# A minibinder at the sheet edge of a Nannocystis ester cyclase

The target is an ester cyclase from Nannocystis, or possibly one domain of it: MLRFYEEALNAGREEAFTELLAPDVAYFNPATGTARGPEGVLAAIRGLRAAFPDLRYTVEELIAEGDRVAARFTLRGTHRGPFRGRAATGRTVEIGGSTHYRVAGGKLTEVRVFADFLGLLRQIGVEL

The starting design is a minibinder of 79 residues: MVIMRFEGDVIHVYPSRGIPREALLAALNLFLIVWRRMVPDADEQLARKRVVIRYPDGRVERMSGRELHREVEEYRRRH

Co-folded model of the target and the binder:
């Protein structure tokens, strides 16, 4: 019973999130690679949350011009699942980054993440 | 162009000189779309914020986060 409700809530959150994405959304994130369409974006996000289930953004600054938004952020989480060949370490991570968005018809058509992926890997103990 | 910066319980908004109100609201709408994408409790956080709009001519406009949300929602209904 509880598992069924949890699954429904997760599906509801993913469905609401998908409604923010245009059918042709282009997605780029160095942590997950590229994707197109809402299902591809959801798969990339699920991969990140599997490794960092408590992943949280703090937005520092937003800049808007025309149909574009640039967001500067700090990203925090705890390494609790496999990521880039590294088993969970339990280490906390904190990195800065920015994401560039394009919006049309109230939906995101482009999401490009530029975050400190090198710093993330170092914080979970990956030698570079 | 519109810049938004988050500092504690205050959101600072910096519009370009001469921005029409509708263009400012359009930018704020884009900000809310993006912020809701990034932060799961964005609307709850906004409700607790104070908003300060700082115009290039030195004029300052203050409103609550709830007032900002309401103006953007009214804008969305028109567009």
């Amino acid at each position: 019973m509880l598992r069924f409700y949890e699954e429904a809530l997760n599906a509801g959150r993913e469905e609401a999130f998908t409604e923010l994405l245009a059918p042709d959304v282009a997605y780029f994130n160095p942590a997950t690679g590229t994707a197109r369409g809402p299902e591809g974006v959801l798969a990339a996000i699920r991969g990140l949350r599997a490794a960092f289930p408590d992943l949280r953004y703090t937005v520092e600054e937003l800049i808007a011009e025309g149909d574009r938004v640039a967001a500067r952020f700090t990203l925090r989480g705890t390494h609790r699942g496999p990521f880039r060949g590294r088993a969970a370490t339990g280490r906390t991570v904190e990195i800065g980054g920015s994401t560039h968005y394009r919006v049309a018809g109230g939906k995101l058509t482009e999401v490009r993440v530029f975050a400190d992926f090198l710093g993330l890997l170092r914080q979970i103990g990956v030698e570079l | 162009m519109v810049i938004m910066r988050f500092e504690g319980d205050v959101i600072h908004v910096y519009p370009s000189r001469g921005i029409p109100r509708e263009a400012l609201l359009a930018a704020l709408n884009l900000f809310l779309i993006v912020w809701r994408r990034m932060v799961p409790d964005a609307d709850e956080q906004l409700a607790r914020k104070r908003v300060v709009i700082r115009y290039p001519d030195g004029r300052v406009e203050r409103m609550s986060g709830r007032e900002l949300h309401r103006e953007v929602e009214e804008y969305r209904r028109r567009h």

The site combines the edge of a β-sheet with an adjoining hydrophobic surface. The binder's first strand pairs with that edge, its Val2, Met4 and Phe6 making backbone hydrogen bonds to target Ala64, Leu62 and Glu60, respectively. The binder's first helix lies across the surface, which includes target Val59, Leu62, Val69 and Tyr101 and extends to Phe17 and Leu108.

All structures and binding outcomes described here are computed, and none is an experimental measurement. Each trial makes one mutation in the baseline, meaning the best design up to that point.

## The helix and the loop beyond it

With A27I, the binder is expected to bind less tightly than the starting design. Binder Ala27, in the first helix, only grazes target Ala64, and the larger isoleucine does no more. Small gains and losses of packing appear elsewhere, and binder Met1 loses its backbone hydrogen bond to target Glu65. A β-branched residue may suit the helix less well than alanine, though the contacts give no clear cause. Alanine stays.

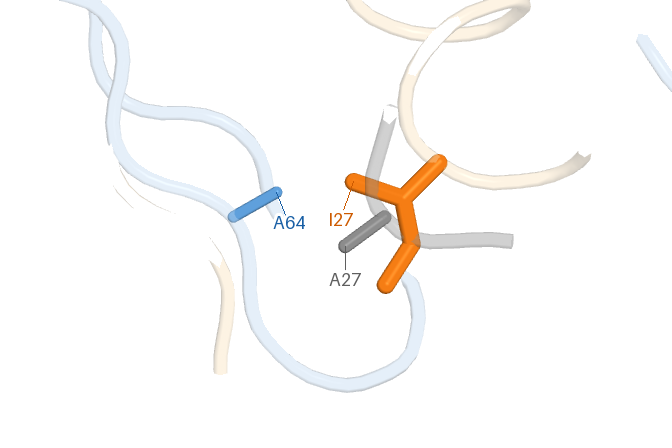
The A27I mutation beside target Ala64, with the old side chain in gray, the new one in orange and the target in blue. The close-ups each come from a single predicted structure, whose polar contacts are dashed; the text counts only contacts that most of the models share.

With V39D, the modelled complex seems more tightly bound. Binder Val39, in the loop just past the helix, makes only glancing contact with target Tyr57 and Val59. Aspartate forms a salt bridge with target Arg56. The gain plausibly comes from replacing an underused hydrophobic group with a polar one near a positive charge, and V39D enters the baseline.

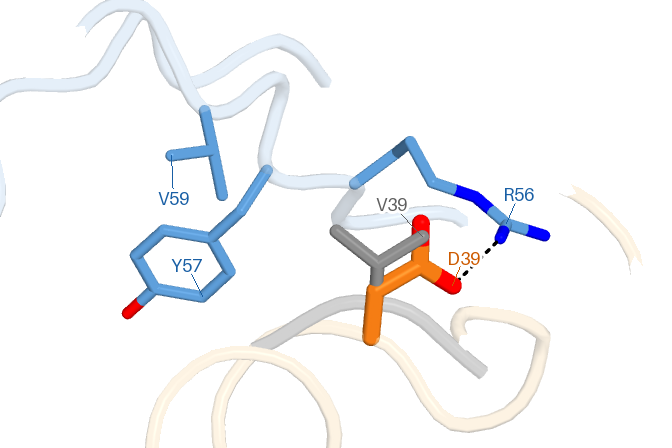
The V39D mutation with target Arg56, Tyr57 and Val59.

When F31M is introduced into this baseline, predicted binding improves. Phe31, on the binder's helix, rests against target Leu62, Ile63, Ala64 and Val69, and methionine keeps all but Val69. Binder Leu30 also leaves target Val69, and binder Ile33 leaves target Leu108. Since contact is only lost, the benefit may lie in a flexible chain fitting against the sheet more easily than a rigid ring. F31M is carried forward.

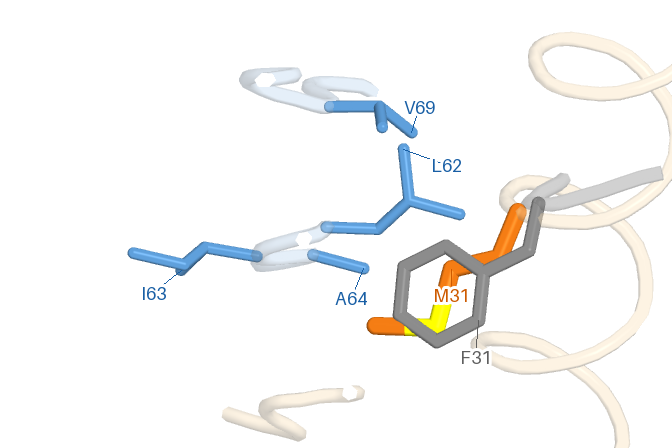
The F31M mutation with target Leu62, Ile63, Ala64 and Val69.

With W35A, the binder is expected to hold the target less tightly. In the current baseline, Trp35 of the helix lies against target Val59, whereas alanine finds no lasting contact. Binder Met38 also loses its packing on target Ala71 and Phe73, as does binder Phe6 on target Glu60. The large ring may therefore both cover the target and brace its own neighbors. Tryptophan is retained.

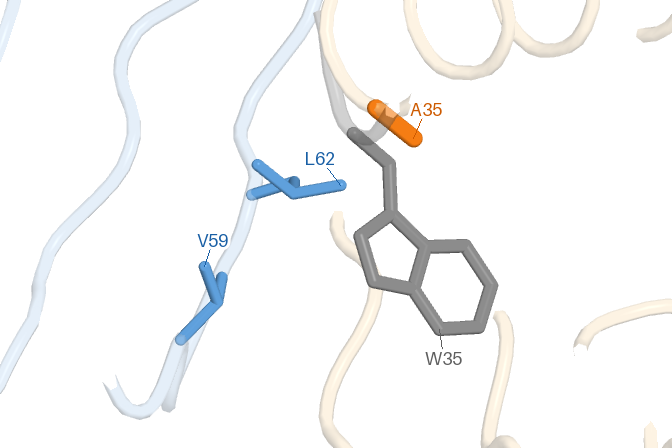
The W35A mutation near target Val59 and Leu62.

## The paired strand and the helix beside it

With M1R, the computed complex seems just as tightly bound. The binder's N-terminal methionine lies against target Ile63 and Glu65 and makes a backbone hydrogen bond to the latter. Arginine keeps the packing, presumably through the aliphatic part of its side chain, but loses the hydrogen bond and forms no salt bridge with the glutamate. The baseline keeps Met1.

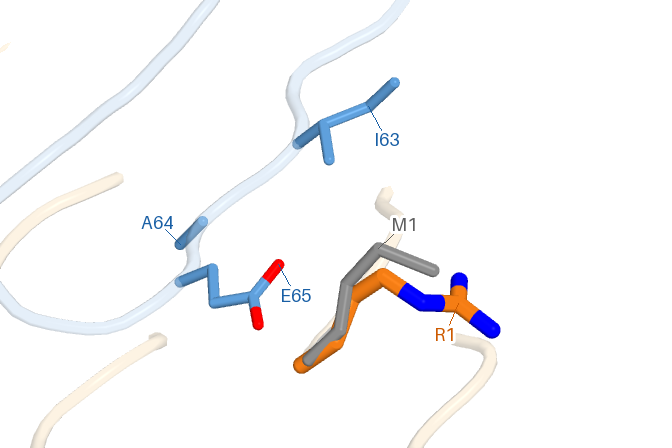
The M1R mutation with target Ile63, Ala64 and Glu65.

When W35Y is introduced, predicted binding holds steady. Tyrosine covers target Val59 as tryptophan does, and the salt bridge from binder Asp39 to target Arg56, which comes and goes between models, reappears. Set beside the alanine trial, this suggests that helix position 35 needs a substantial side chain and that either aromatic ring will serve. The mutation is not adopted.

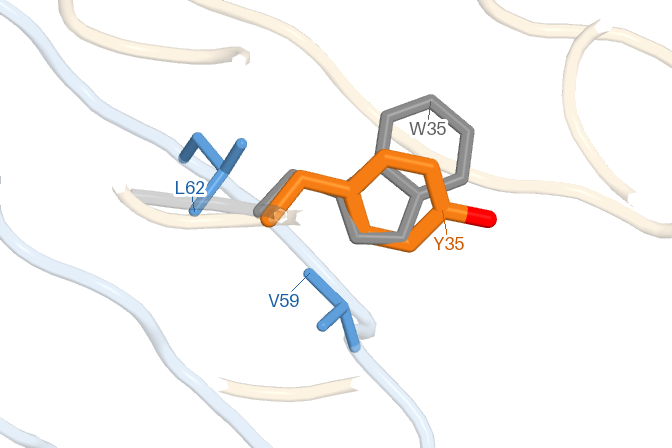
The W35Y mutation near target Val59 and Leu62.

With I33L, the binder is expected to bind about as tightly as before. Ile33 of the helix sits against target Val103 and Gly106, while leucine only brushes target Gly106 and Leu108. The looser contact carries no evident cost, so the exact fit here probably contributes little. Ile33 remains.

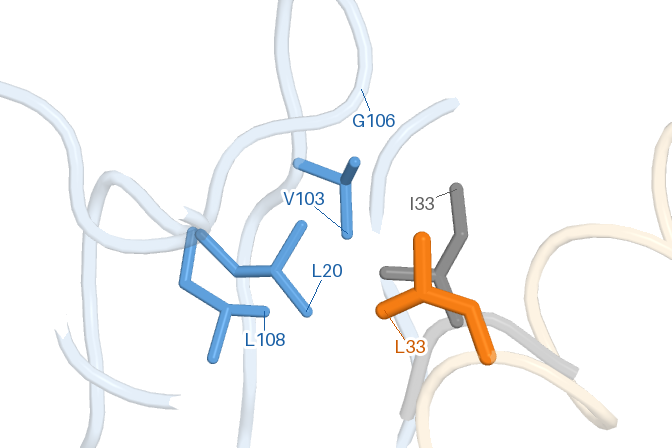
The I33L mutation with target Leu20, Val103, Gly106 and Leu108.

With M31R, the modelled complex seems far more loosely bound. Binder Met31 lies on target Leu62, Ile63 and Ala64, but the arginine variant cannot be placed reliably on the target, so its contacts are unknown. A likely cause is the cost of stripping water from a charged group and pressing it against nonpolar residues that offer no countercharge. Methionine stays.

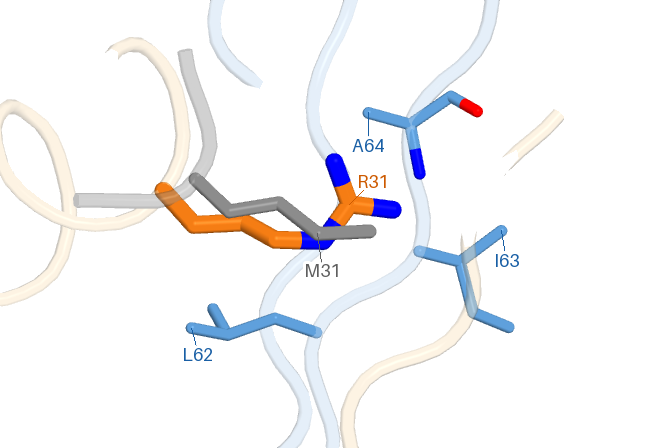
The M31R mutation with target Leu62, Ile63 and Ala64.

When F6L is introduced into the baseline, computed binding is essentially unchanged. Phe6, on the binder's paired strand, touches target Val59, Glu60 and Leu62. Leucine keeps only the packing on Glu60, together with the backbone hydrogen bond to that residue. Strand pairing may matter more here than the reach of the ring. The baseline keeps Phe6.

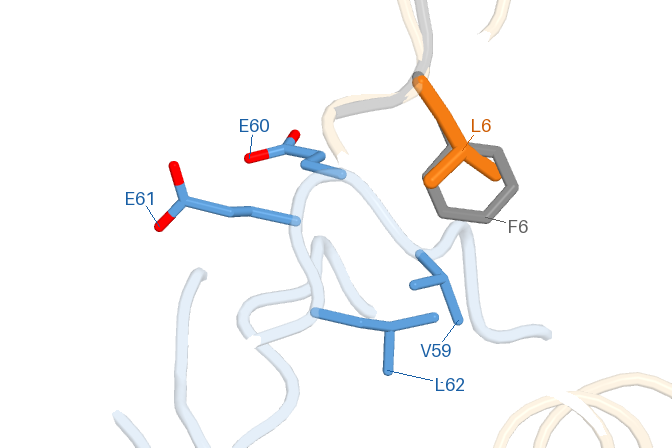
The F6L mutation along target Val59, Glu60, Glu61 and Leu62.

## The helix's last turns and the adjoining loop

With R37A, the binder is expected to bind more tightly. In the baseline, Arg37 extends from late in the helix to target Leu20, Tyr101 and Leu108, a largely hydrophobic group with which it makes no salt bridge. Alanine gives up those contacts and rests on target Phe17. Removing a bulky, charged side chain may relieve crowding, spare the cost of burying a charge, or both. R37A joins V39D and F31M in the baseline.

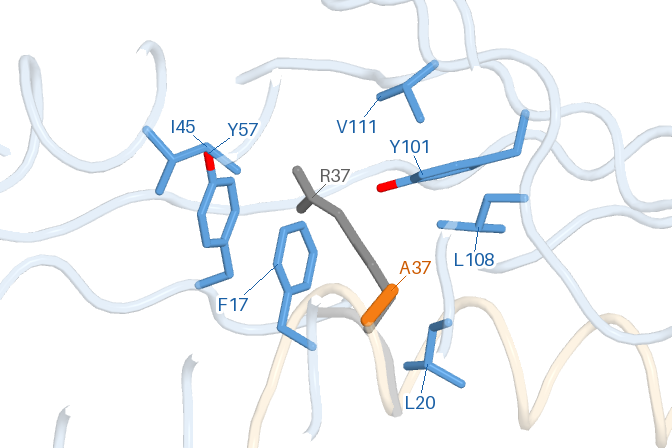
The R37A mutation among target residues including Phe17, Leu20, Tyr101 and Leu108.

With D39Q, the predicted complex seems just as tightly bound. By this stage, Asp39 in the binder's loop makes only slight contact with target Arg56 and Tyr57. Glutamine hydrogen-bonds to the backbone of target Tyr57 and Val59 and lies along these residues and Thr58. A negative charge thus appears dispensable when another polar group can find partners of its own. Asp39 is kept.

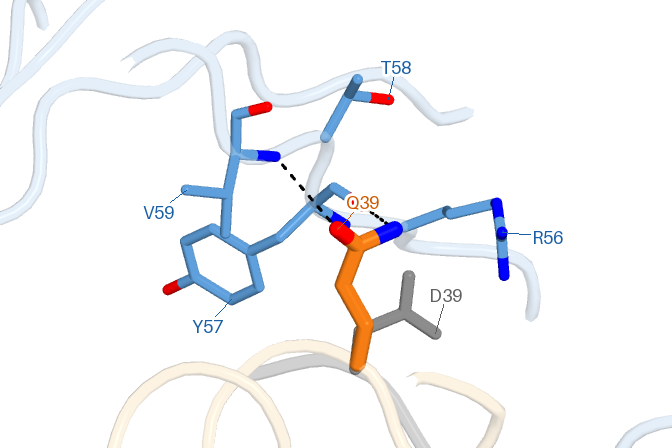
The D39Q mutation with target Arg56, Tyr57, Thr58 and Val59.

When I33V is introduced, modelled binding holds steady. Shortening this helix side chain by one carbon preserves its contact with target Gly106 and removes that with target Val103. As with leucine, the position tolerates a change of aliphatic shape, and the baseline is unchanged.

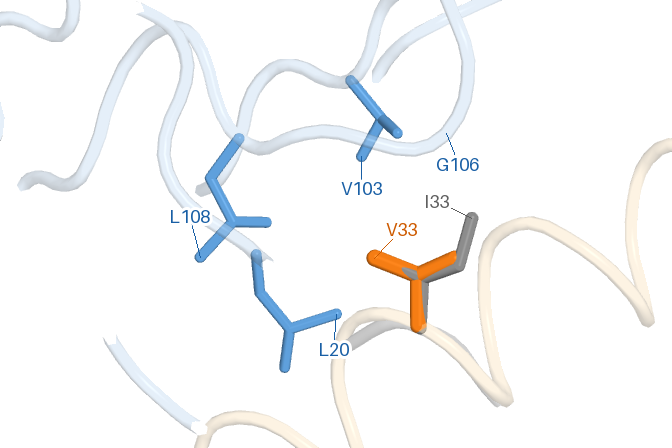
The I33V mutation with target Leu20, Val103, Gly106 and Leu108.

With R36N, the binder is expected to bind just as tightly. Arg36 of the helix only skims target Leu20, and asparagine does the same. Neither the length nor the charge of arginine appears important at this margin of the interface. With nothing gained, Arg36 stays.

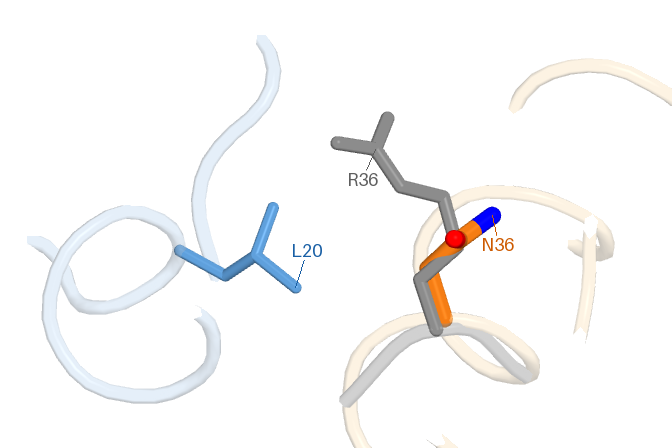
The R36N mutation beside target Leu20.

## The sheet edge and the surface under the helix

With M4V, the computed complex seems as tightly bound as the baseline. Met4, on the binder's strand, both pairs with the backbone of target Leu62 and packs against that residue. Valine retains only the backbone hydrogen bond. Either the lost packing is worth little or valine's preference for β-strands makes up for it. The mutation is not carried forward.

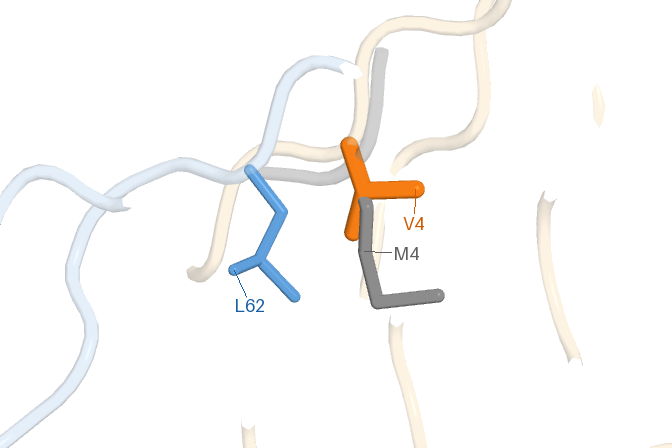
The M4V mutation beside target Leu62.

When A37M is introduced into the baseline, predicted binding declines. Methionine keeps alanine's contact with target Phe17 and adds target Leu20 and Leu108, while binder Ile33, a turn earlier in the helix, comes away from target Val103. Both methionine and arginine fare worse than alanine, so charge alone is unlikely to explain the preference. A long side chain may keep the helix from settling closely. Ala37 is retained.

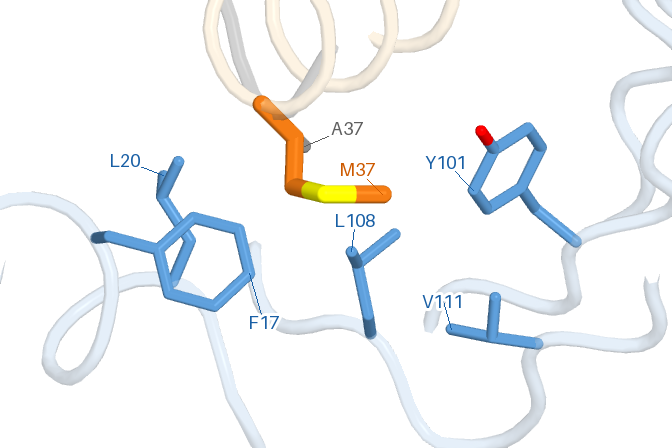
The A37M mutation with target Phe17, Leu20, Tyr101, Leu108 and Val111.

With R36E, the binder is expected to bind with much the same strength. Glutamate rests against target Leu20, which arginine scarcely reaches, but the added contact brings no evident benefit. Positive, neutral and negative side chains all perform alike at this helix position, and the baseline keeps arginine.

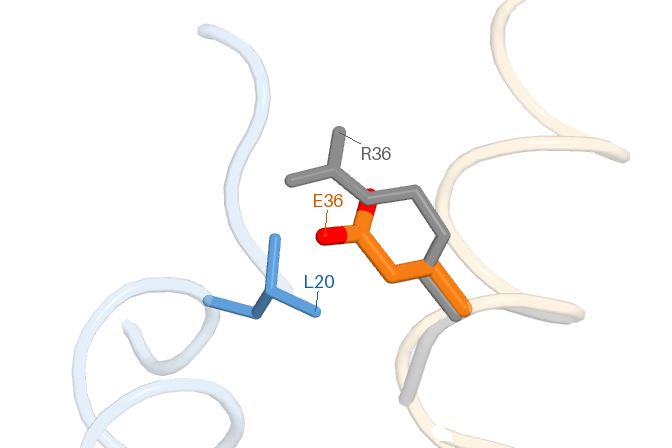
The R36E mutation beside target Leu20.

With L30W, the modelled complex seems more loosely bound. Leu30 of the helix fits against target Asp67 and Val103. Tryptophan keeps Val103 but trades Asp67 for target Ala104 and Gly106, and binder Ile33 loses its own contact with Val103. The indole may be too large for the space that leucine occupies, so that it lodges elsewhere and disturbs nearby packing. Leucine stays.

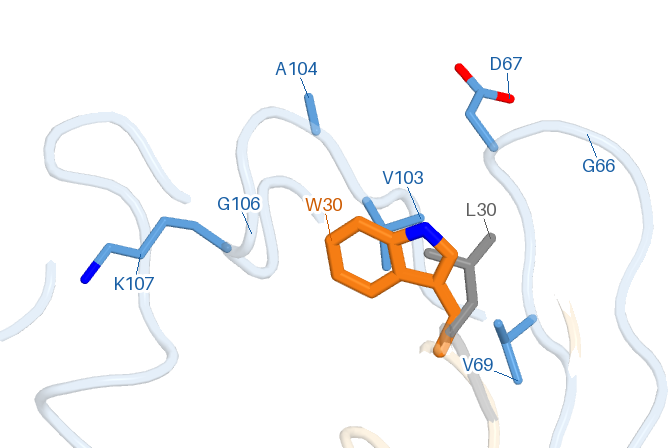
The L30W mutation among target residues including Asp67, Val103, Ala104 and Gly106.

When V34I is introduced, computed binding to the target declines. Both valine and isoleucine reach from the helix to target Val69 and Tyr101. With the extra carbon, binder Leu30 gains contact with target Val69 and binder Ile33 loses target Val103. That loss is harmless in the I33V trial, so here it may be a sign of a shifted helix more than a cause. The space at position 34 is probably already filled by valine, which is kept.

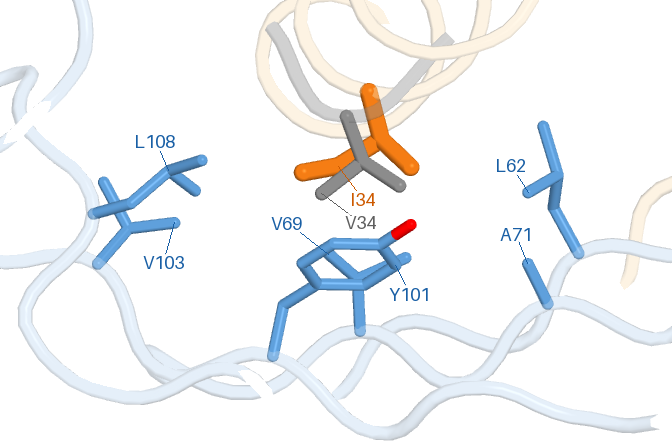
The V34I mutation among target residues including Leu62, Val69, Tyr101 and Val103.

## The assembled interface

The best design carries F31M, R37A and V39D, and is predicted to bind far better than the starting design: MVIMRFEGDVIHVYPSRGIPREALLAALNLMLIVWRAMDPDADEQLARKRVVIRYPDGRVERMSGRELHREVEEYRRRH

Its interface is modelled with confidence and preserves the original strand pairing. In the loop after the helix, binder Pro40 lies against target Arg13, and the salt bridge to target Arg56 comes from binder Asp41 instead of Asp39. The benefit of V39D therefore may not rest on one fixed ion pair.

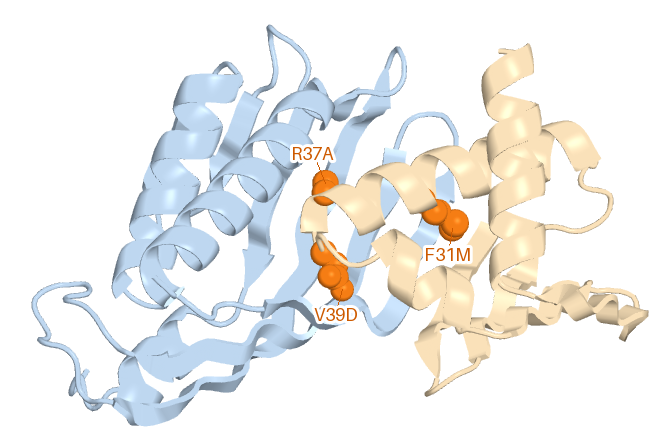
The whole final complex, with the target in pale blue, the binder in pale orange and the side chains that differ from the start as orange spheres.

## What the site favors

The predictions favor a binder that pairs a strand with target Glu60 through Ala64 and lays a closely fitted helix on the hydrophobic surface alongside. On the strand, binder positions 2, 4 and 6 supply the backbone hydrogen bonds, and smaller hydrophobic side chains are tolerated at 4 and 6. The salt bridge from binder Arg5 to target Glu61 and the broad packing of binder Met38 appear in both the starting and final designs, although no trial tests them.

On the binder's helix, the favored side chains are leucine at 30, a flexible methionine at 31, a compact valine at 34, an aromatic ring at 35 and a small alanine at 37. Loop position 39 does well with a polar residue, either aspartate or glutamine. Positions 1, 33 and 36 accept each of the substitutions tried.

The predictions argue most strongly against arginine at binder position 31. They also disfavor cutting the ring at 35 back to alanine and adding bulk at 27, 30, 34 or 37. On this surface, a side chain sized to its space appears to serve better than one that simply touches more of the target.